How do you grip a protein surface where greasy side chains sit among charges of both signs and exposed backbone? A binder has to cover the hydrophobic parts while compensating any polar group it cuts off from water. Here the surface belongs to an exonuclease domain-containing protein from a bony vertebrate, and the binder is a nanobody.

The target sequence: MAGSREVVAMDCEMVGLGPLRESGLARCSLVNVYGAVLYDKFIRPEGEITDYRTRVSGVTPQHMVGATPFAVARLEVPFPSSPTAAEL

The starting nanobody: QVQLQESGGGLVQAGGSLRLSCAASGRSISNYTLGWFRQAPGKEREFVAAVFRFNGGTYNADSVKGRFTISRDNAKNTVSLQMNSLKPEDTAVYYCAADRSGGILVGEYKYWGQGTQVTVSS

Predicted starting complex, target first:
């Protein structure tokens, strides 16, 4: 994955989905070794958001307007096959 | 600092094919997401297809899925759109766009070409 070699950290924000408030990805940022931001977008997770967790996530209903659908985001972001702690 | 120029538009009958090309200059496209958008008269510019920076994956709008294929050639510094099974509804000005973190939204793209007209007659 040639494009993903410059990424050294991924920071994600999660919201609660469905009646059990399972975690769903709602924001993702990627940085390189110099601390430069390569990607930073709000993501619309699949399913109903039942808890924005705004106090800790910083995600609001306003951020979901026009947010990147998860199906698209998974193509934009170089997710590894085994996630690291920084990804979650 | 990225300049984009589309080519390959024209008049084609319904059911026909066209291949659009977009030549980039100023910088290598290898670290860019590249997209095609289109705008019909009286309508908003809409997403057609993208090829993504990090994974090289592609994504097509539902209206063109199965008919259009985006591809990039980093060596030639070009992105192309193969358009098959064309319909009158595909008539529009087609724009090439580039951004380091572009996606499916018009507002995510910093660099734009001037457009090429595609007209599909019935």
């Amino acid at each position: 994955m040639a494009g993903s070699r410059e990424v050294v950290a991924m920071d994600c924000e999660m919201v609660g989905l469905g009646p059990l408030r399972e975690s769903g990805l709602a924001r993702c940022s990627l940085v390189n070794v110099y601390g430069a931001v390569l990607y930073d977008k709000f993501i619309r997770p699949e399913g109903e958001i039942t808890d924005y967790r705004t106090r800790v996530s910083g995600v609001t209903p306003q951020h979901m307007v026009g947010a990147t659908p998860f199906a698209v985001a998974r193509l934009e972001v170089p997710f590894p096959s085994s996630p690291t702690a920084a990804e979650l | 600092q990225v300049q984009l120029q589309e080519s390959g538009g024209g008049l084609v009958q319904a059911g026909g094919s066209l291949r659009l090309s977009c030549a980039a200059s100023g910088r290598s496209i290898s670290n860019y997401t590249l997209g095609w958008f289109r705008q019909a008269p009286g309508k908003e510019r809409e997403f057609v297809a993208a090829v993504f920076r990090f994974n090289g994956g592609t994504y097509n709008a539902d209206s063109v899925k199965g008919r259009f294929t985006i591809s990039r050639d980093n060596a030639k510094n070009t992105v192309s759109l193969q358009m098959n099974s064309l319909k009158p509804e595909d008539t529009a000005v087609y724009y090439c766009a580039a951004d380091r973190s572009g996606g499916i939204l018009v507002g995510e793209y910093k660099y734009w070409g001037q457009g090429t007209q595609v007209t599909v007659s019935s």

Every structure below, and every gain or loss in binding, is a computational estimate rather than a measurement. Residues are numbered sequentially along each chain, without an antibody numbering scheme. Each mutant is made from, and compared with, the current lead, meaning the best design so far.

## F54N

The binder's Phe54, in the CDR2 loop, sits against a hydrophobic patch of target Val7, Leu30, Leu38, Tyr39 and Pro78. What is the expected outcome of F54N?

Probably much weaker binding, and the mutant cannot be placed reliably on the target. A small, polar amide is likely a poor substitute for a ring that covers so much nonpolar surface.

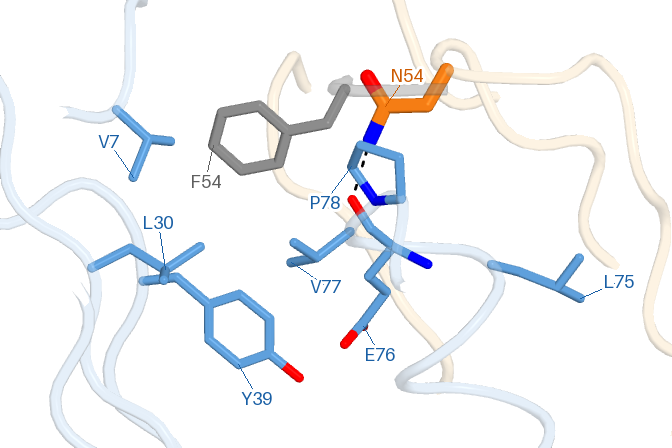
F54N near target Val7, Leu30, Tyr39 and Pro78, with the old side chain gray, the new one orange and target residues blue. Dashes in these pictures mark polar contacts in a single prediction; the text counts only contacts that most of the models share.

## S101D/E108D

In the binder's CDR3, Ser101 touches target Tyr39 and hydrogen-bonds through its backbone to target Lys41, which also forms a salt bridge with binder Glu108. Does S101D/E108D leave affinity intact?

No, predicted affinity drops sharply, and no convincing complex emerges. The shorter acid at 108 may miss the lysine, or a charge at 101 may sit badly against the tyrosine.

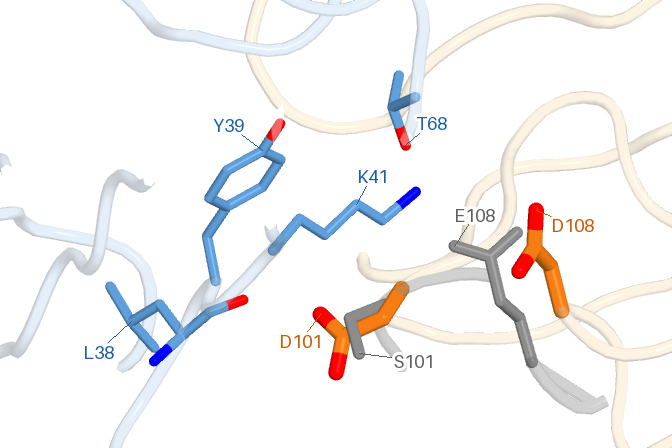
S101D/E108D beside target Leu38, Tyr39, Lys41 and Thr68.

## G102V/I104A

Binder Gly102 only grazes target Lys41 and Glu76, while binder Ile104 rests on target Pro69 and Val72. Is G102V/I104A better, worse or equivalent?

Far worse, by prediction, with no dependable binding geometry. Valine could crowd the loop and alanine could give up hydrophobic contact, but the pair doesn't separate these effects.

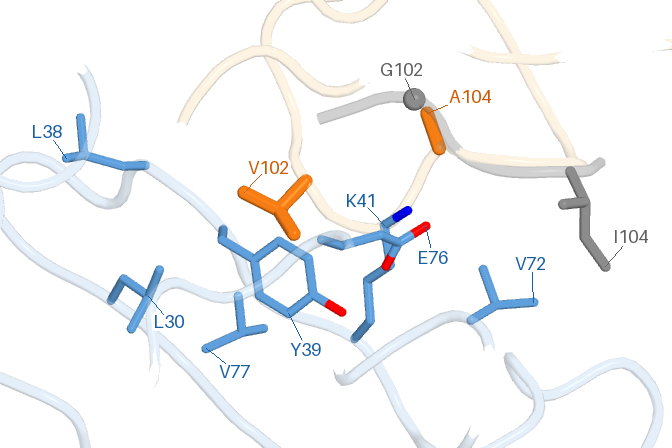
G102V/I104A laid onto the current lead's pose, near target Lys41, Val72 and Glu76.

## R53G/Y59I

The binder's Arg53 forms a salt bridge with target Glu6, and its Tyr59 lies against Val72 and Leu75 on a target helix. What's the verdict on R53G/Y59I?

Strongly detrimental in the model, which no longer settles on a pose. Glycine cannot make the charge pair, and isoleucine may cover the helix less well than a broad ring.

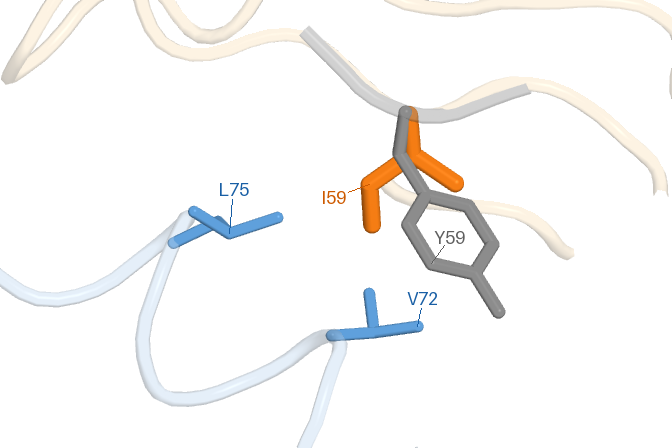
Y59I overlaid on the current lead's pose, with target Val72 and Leu75.

## F52V/Y59N

Two binder rings share that helix: Phe52 meets target Leu75 and Glu76, and Tyr59 meets target Val72 and Leu75. After F52V/Y59N, how well does the nanobody bind?

Probably far less well, and its placement becomes uncertain. Shrinking both rings at once plausibly leaves target Leu75 with little to lean on.

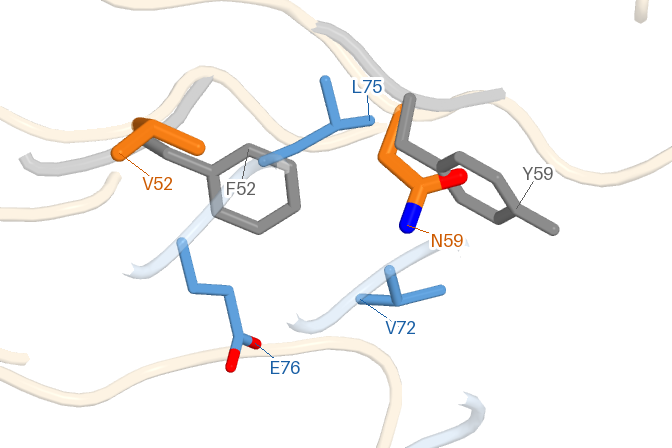
F52V/Y59N laid onto the current lead's pose, beside target Val72, Leu75 and Glu76.

## R53L/N55G

Binder Arg53 pairs with target Glu6, and binder Asn55 hydrogen-bonds to the backbone of target Leu75. What should we expect from R53L/N55G?

Probably weaker binding. The new leucine leans on target Arg5, the glycine just brushes target Pro78, and binder Phe54 loses contact with target Tyr39. The added packing apparently fails to repay the lost interactions, and the starting design remains the current lead.

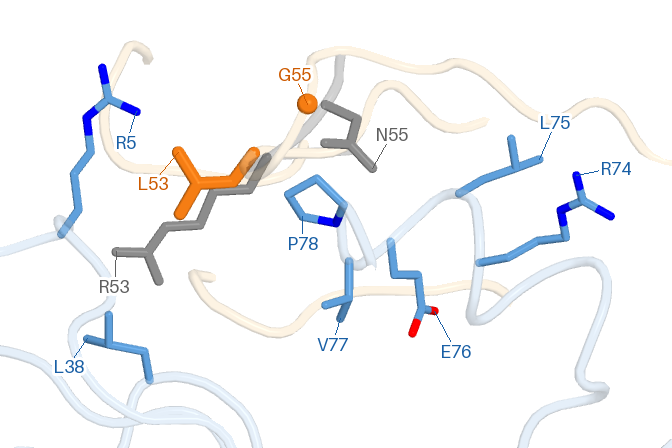
R53L/N55G among target Arg5, Leu38, Leu75 and Pro78.

## F54W/L105R

Binder Phe54 covers the hydrophobic patch, whereas binder Leu105 hardly reaches target Gly66. Does F54W/L105R preserve affinity?

Predicted affinity actually rises, and this mutant becomes the current lead. Trp54 keeps the patch contacts and adds packing and a hydrogen bond with target Ser4, while Arg105 settles against target Gly66. An indole offers both more surface and an NH donor, which seems to suit a greasy patch with a polar rim. Either mutation could be behind the gain, though.

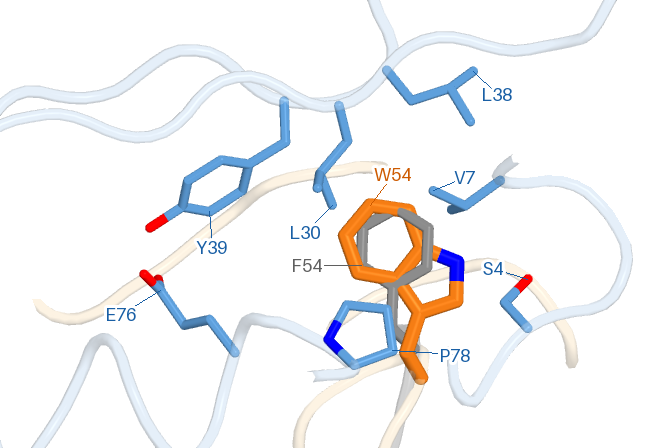
F54W with target Ser4, Val7, Leu30, Leu38, Tyr39 and Pro78.

## G103E

Binder Gly103 makes only glancing contact with target Lys41 and Glu76. Does G103E make a better, worse or equivalent binder?

A much worse one is predicted, without a trustworthy pose. Glutamate might pair with the lysine, but it would also approach the target's own glutamate. The loop may also need glycine's small size or backbone freedom.

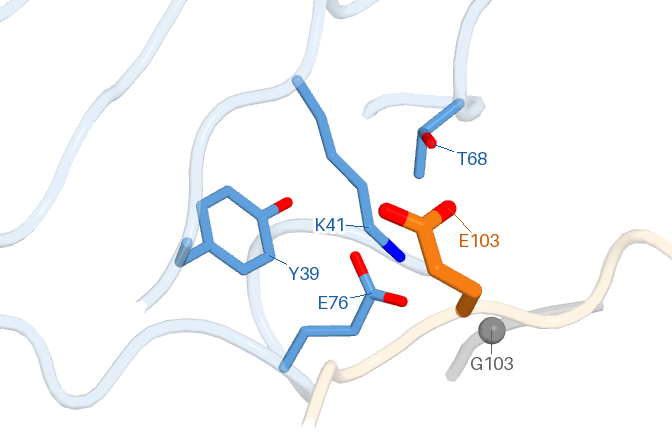
G103E superimposed on the current lead's pose, near target Tyr39, Lys41, Thr68 and Glu76.

## T58I/S101P

In the current lead, Thr58 skims target Leu75, and the Ser101 backbone hydrogen-bonds to target Lys41. Where does T58I/S101P come out?

It is predicted to be beneficial, and both mutations carry forward. Ile58 still only skims the leucine. Pro101 presses against target Tyr39 without the old hydrogen bond, and binder Asn55 loses its bond to the target Leu75 backbone. Proline may help by stiffening CDR3 and stacking on the aromatic ring, although its share isn't isolated.

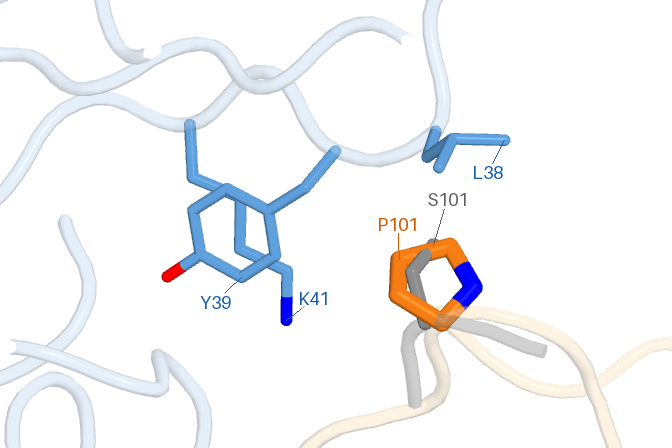
S101P next to target Leu38, Tyr39 and Lys41.

## P101L

Binder Pro101 now rests on target Tyr39. How well does the nanobody bind after P101L?

Probably much less well. Leucine still touches the tyrosine and binder Phe52 gains contact with target Val72, but binder Glu108 ends up near the like-charged target Glu76. Contacts alone hardly explain so large a drop, so proline's restraint on the loop may be what is missing.

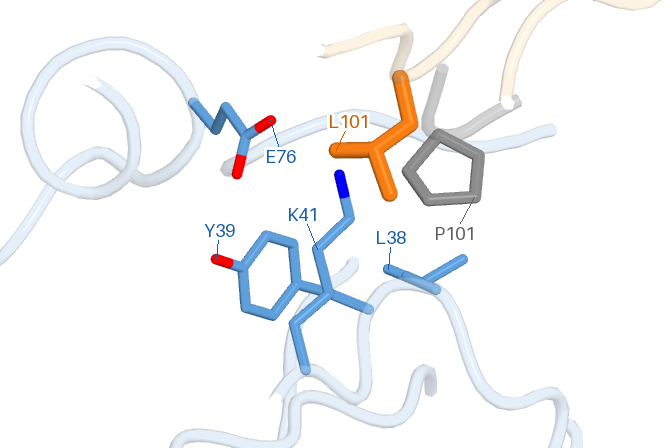
P101L with target Leu38, Tyr39, Lys41 and Glu76.

## Y59P/G103S

Binder Tyr59 covers target Val72 and Leu75, and binder Gly103 lightly touches target Lys41 and Glu76. What is Y59P/G103S expected to do?

Probably weaken binding greatly. Pro59 scarcely reaches the leucine, Ser103 adds no firmer contact, and the pose shifts. Binder Arg53 gains hydrogen bonds to the backbone of target Val37 and Leu38, but binder Pro101 leaves target Tyr39 and binder Arg105 loses a hydrogen bond to target Gly66. Losing the ring may let the nanobody slide, though the serine could contribute.

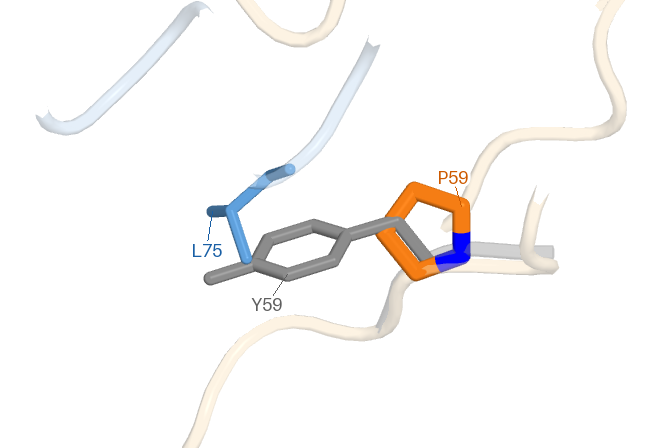
Y59P beside target Leu75, with the old binder laid onto the new pose.

## P101S/I104S

The binder's Pro101 contacts target Tyr39, and its Ile104 contacts target Pro69 and Val72. Does affinity hold with P101S/I104S?

No, computed affinity falls steeply and the complex is poorly defined. Earlier leads dock with serine at 101, so suspicion falls mainly on putting a small hydroxyl in place of the hydrophobic Ile104.

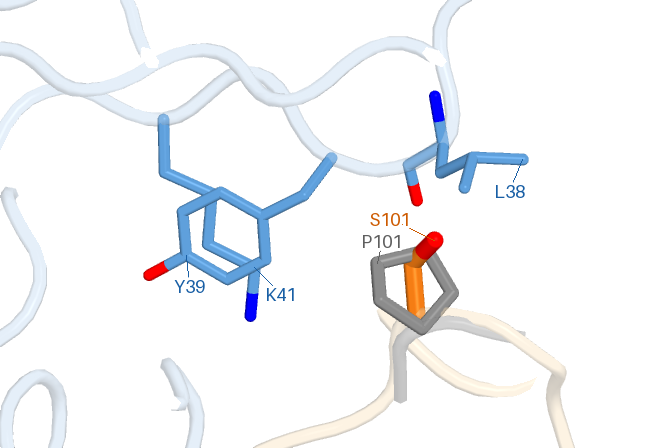
P101S laid onto the current lead's pose, near target Leu38, Tyr39 and Lys41.

## G102E/R105E

In the current lead, the Gly102 backbone hydrogen-bonds to target Lys41. Binder Arg105 lies on target Gly66 and bonds to the backbone there and at target Ala67. Is G102E/R105E better, worse or about the same?

Much worse in the prediction, with no clear docking arrangement. Glutamate's side chain cannot donate hydrogen bonds as arginine's does, and at 102 it may distort the loop.

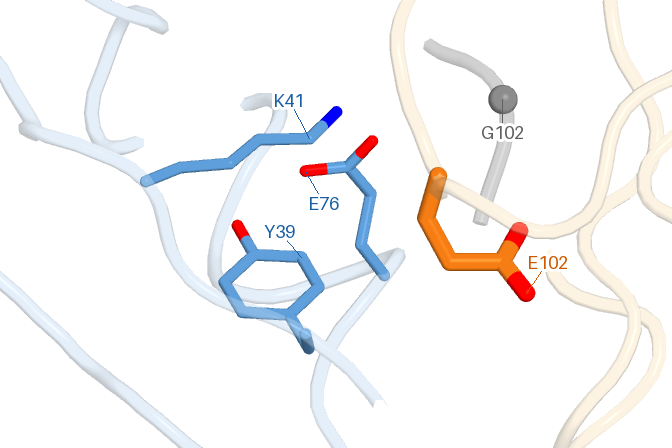
G102E overlaid on the current lead's pose, with target Tyr39, Lys41 and Glu76.

## F52M/R105Q

Binder Phe52 sits on target Leu75 and Glu76, while binder Arg105 holds target Gly66 and Ala67. What's the verdict on F52M/R105Q?

Heavily detrimental, as modelled, leaving the binding mode unresolved. Methionine is still hydrophobic and glutamine can still donate hydrogen bonds, so ring shape at 52 or reach at 105 may matter more than chemical class.

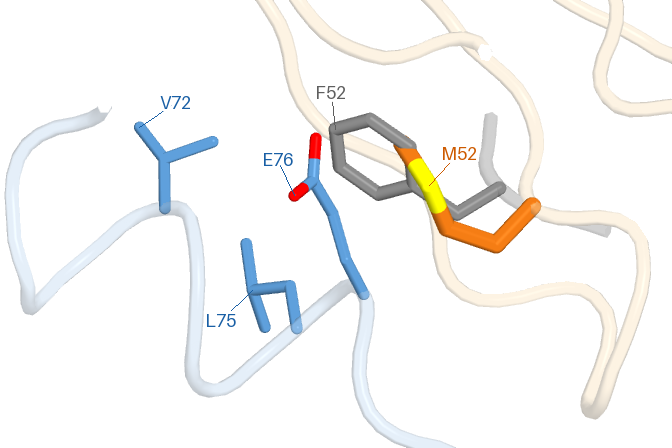
F52M against target Val72, Leu75 and Glu76.

## W54Y/Y59M

Binder Trp54 spans target Val7, Leu30, Leu38, Tyr39 and Pro78, and binder Tyr59 lies on target Val72 and Leu75. How does binding fare after W54Y/Y59M?

Probably far worse, and no credible pose is found. Tyrosine may push a hydroxyl into the greasy patch, while flexible methionine may be a poor stand-in for a flat ring on the helix.

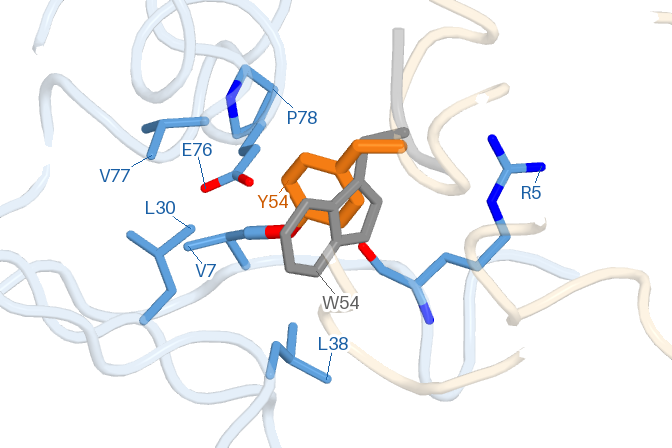
W54Y among target Val7, Leu30, Leu38 and Pro78.

## R105Y

Binder Arg105 touches target Gly66 and hydrogen-bonds to the backbone of target Gly66 and Ala67. What outcome is expected for R105Y?

Probably improved binding, which makes this mutant the current lead. Tyr105 keeps the packing against the glycine and the bond to the alanine, so a positive charge appears unnecessary. No new contact explains the gain, but a ring may lie against this loop with less loss of freedom than a long, mobile arginine.

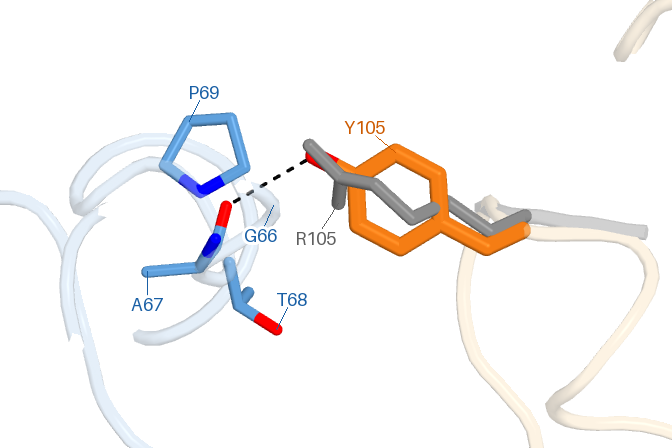
R105Y along target Gly66, Ala67, Thr68 and Pro69.

## G57M/Y59S

Binder Gly57 is at the fringe of target Leu75, and binder Tyr59 covers both that leucine and target Val72. Does G57M/Y59S leave affinity intact?

No, predicted affinity plunges and the nanobody's position is uncertain. Every mutant lacking Tyr59 has fared badly, which suggests the ring matters, though each also carries a second mutation.

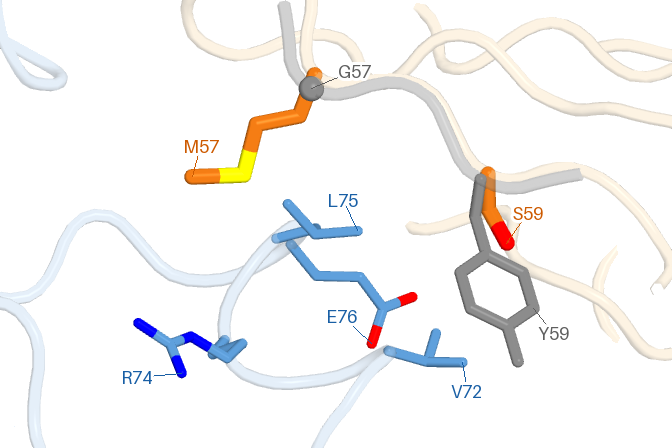
G57M/Y59S laid onto the current lead's pose, by target Val72, Arg74, Leu75 and Glu76.

## N55F/G103A

Binder Asn55 now hydrogen-bonds to the backbone of target Val77 and touches target Pro78, while binder Gly103 grazes target Lys41 and Glu76. Is N55F/G103A better, worse or equivalent?

Far worse by prediction, with no reliable complex to inspect. Phenylalanine cannot replace the amide's hydrogen bond, and even a methyl group may be too much at 103.

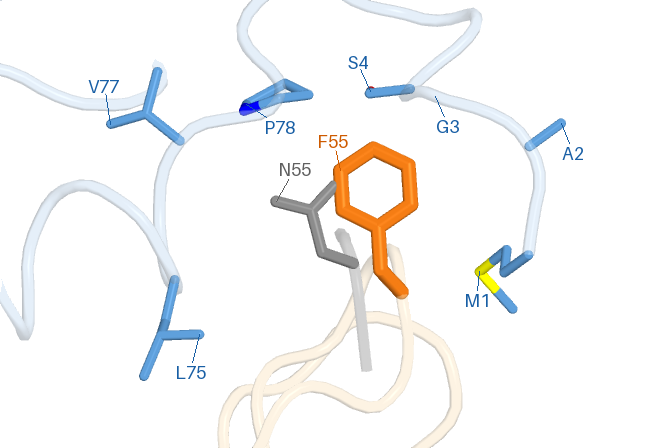
N55F superimposed on the current lead's pose, near target Ser4, Leu75, Val77 and Pro78.

## I104L

Binder Ile104 nestles against target Pro69 and Val72. What's the verdict on I104L?

Detrimental in the model, so the current lead stands. Leucine touches the same residues, leaving the loss unexplained by contacts. Isoleucine's branch close to the backbone may fit more snugly or steady the loop.

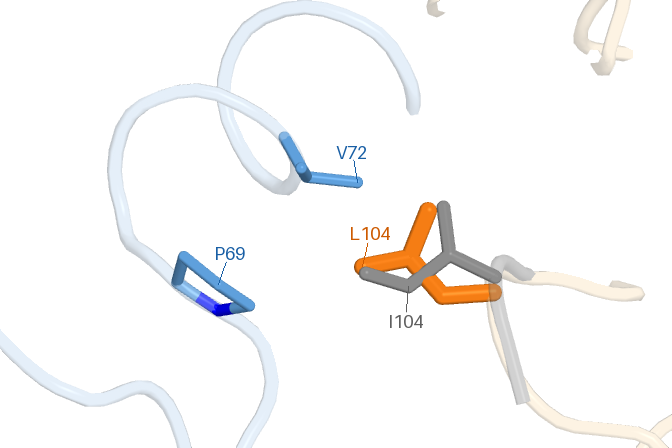
I104L against target Pro69 and Val72.

## What this target wants

The best design carries F54W/T58I/S101P/L105Y. It is predicted to bind far better than the starting nanobody, with a confidently modelled interface.

Its sequence: QVQLQESGGGLVQAGGSLRLSCAASGRSISNYTLGWFRQAPGKEREFVAAVFRWNGGIYNADSVKGRFTISRDNAKNTVSLQMNSLKPEDTAVYYCAADRPGGIYVGEYKYWGQGTQVTVSS

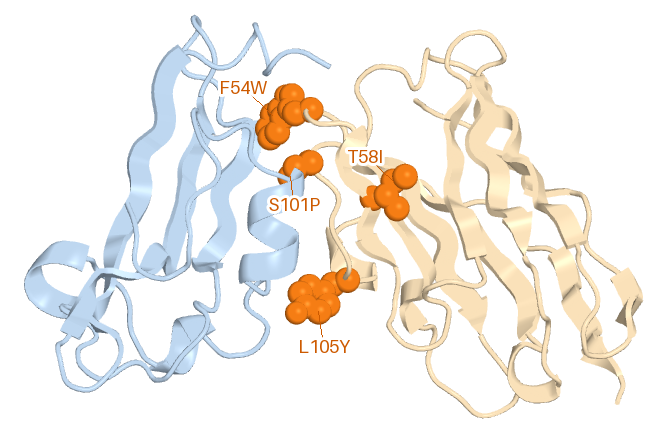
The final complex, with the target pale blue, the binder pale orange and side chains that differ from the start as orange spheres.

In the binder's CDR2, the predictions favor aromatic rings: Trp54 on the hydrophobic patch, within hydrogen-bonding reach of target Ser4, and Phe52 and Tyr59 on the helix around target Leu75. Alongside them, they favor Arg53 to pair with target Glu6 and Asn55 to bond to target backbone. Ile58 makes little contact, and its own value is untested.

In the binder's CDR3, they favor proline at 101 against target Tyr39, isoleucine at 104 on target Pro69 and Val72, and tyrosine at 105 along target Gly66 and Ala67. Target Lys41 is met by binder Glu108 and the backbone of binder Gly102.

The predictions argue against shrinking the CDR2 rings, giving up the polar contacts beside them, or adding side chains to binder Gly102 and Gly103, though much of that evidence comes from paired mutations. Hydrophobicity alone doesn't seem to be enough either: leucine at 101 or 104 reaches the same target residues as the side chain it replaces, yet lowers predicted binding.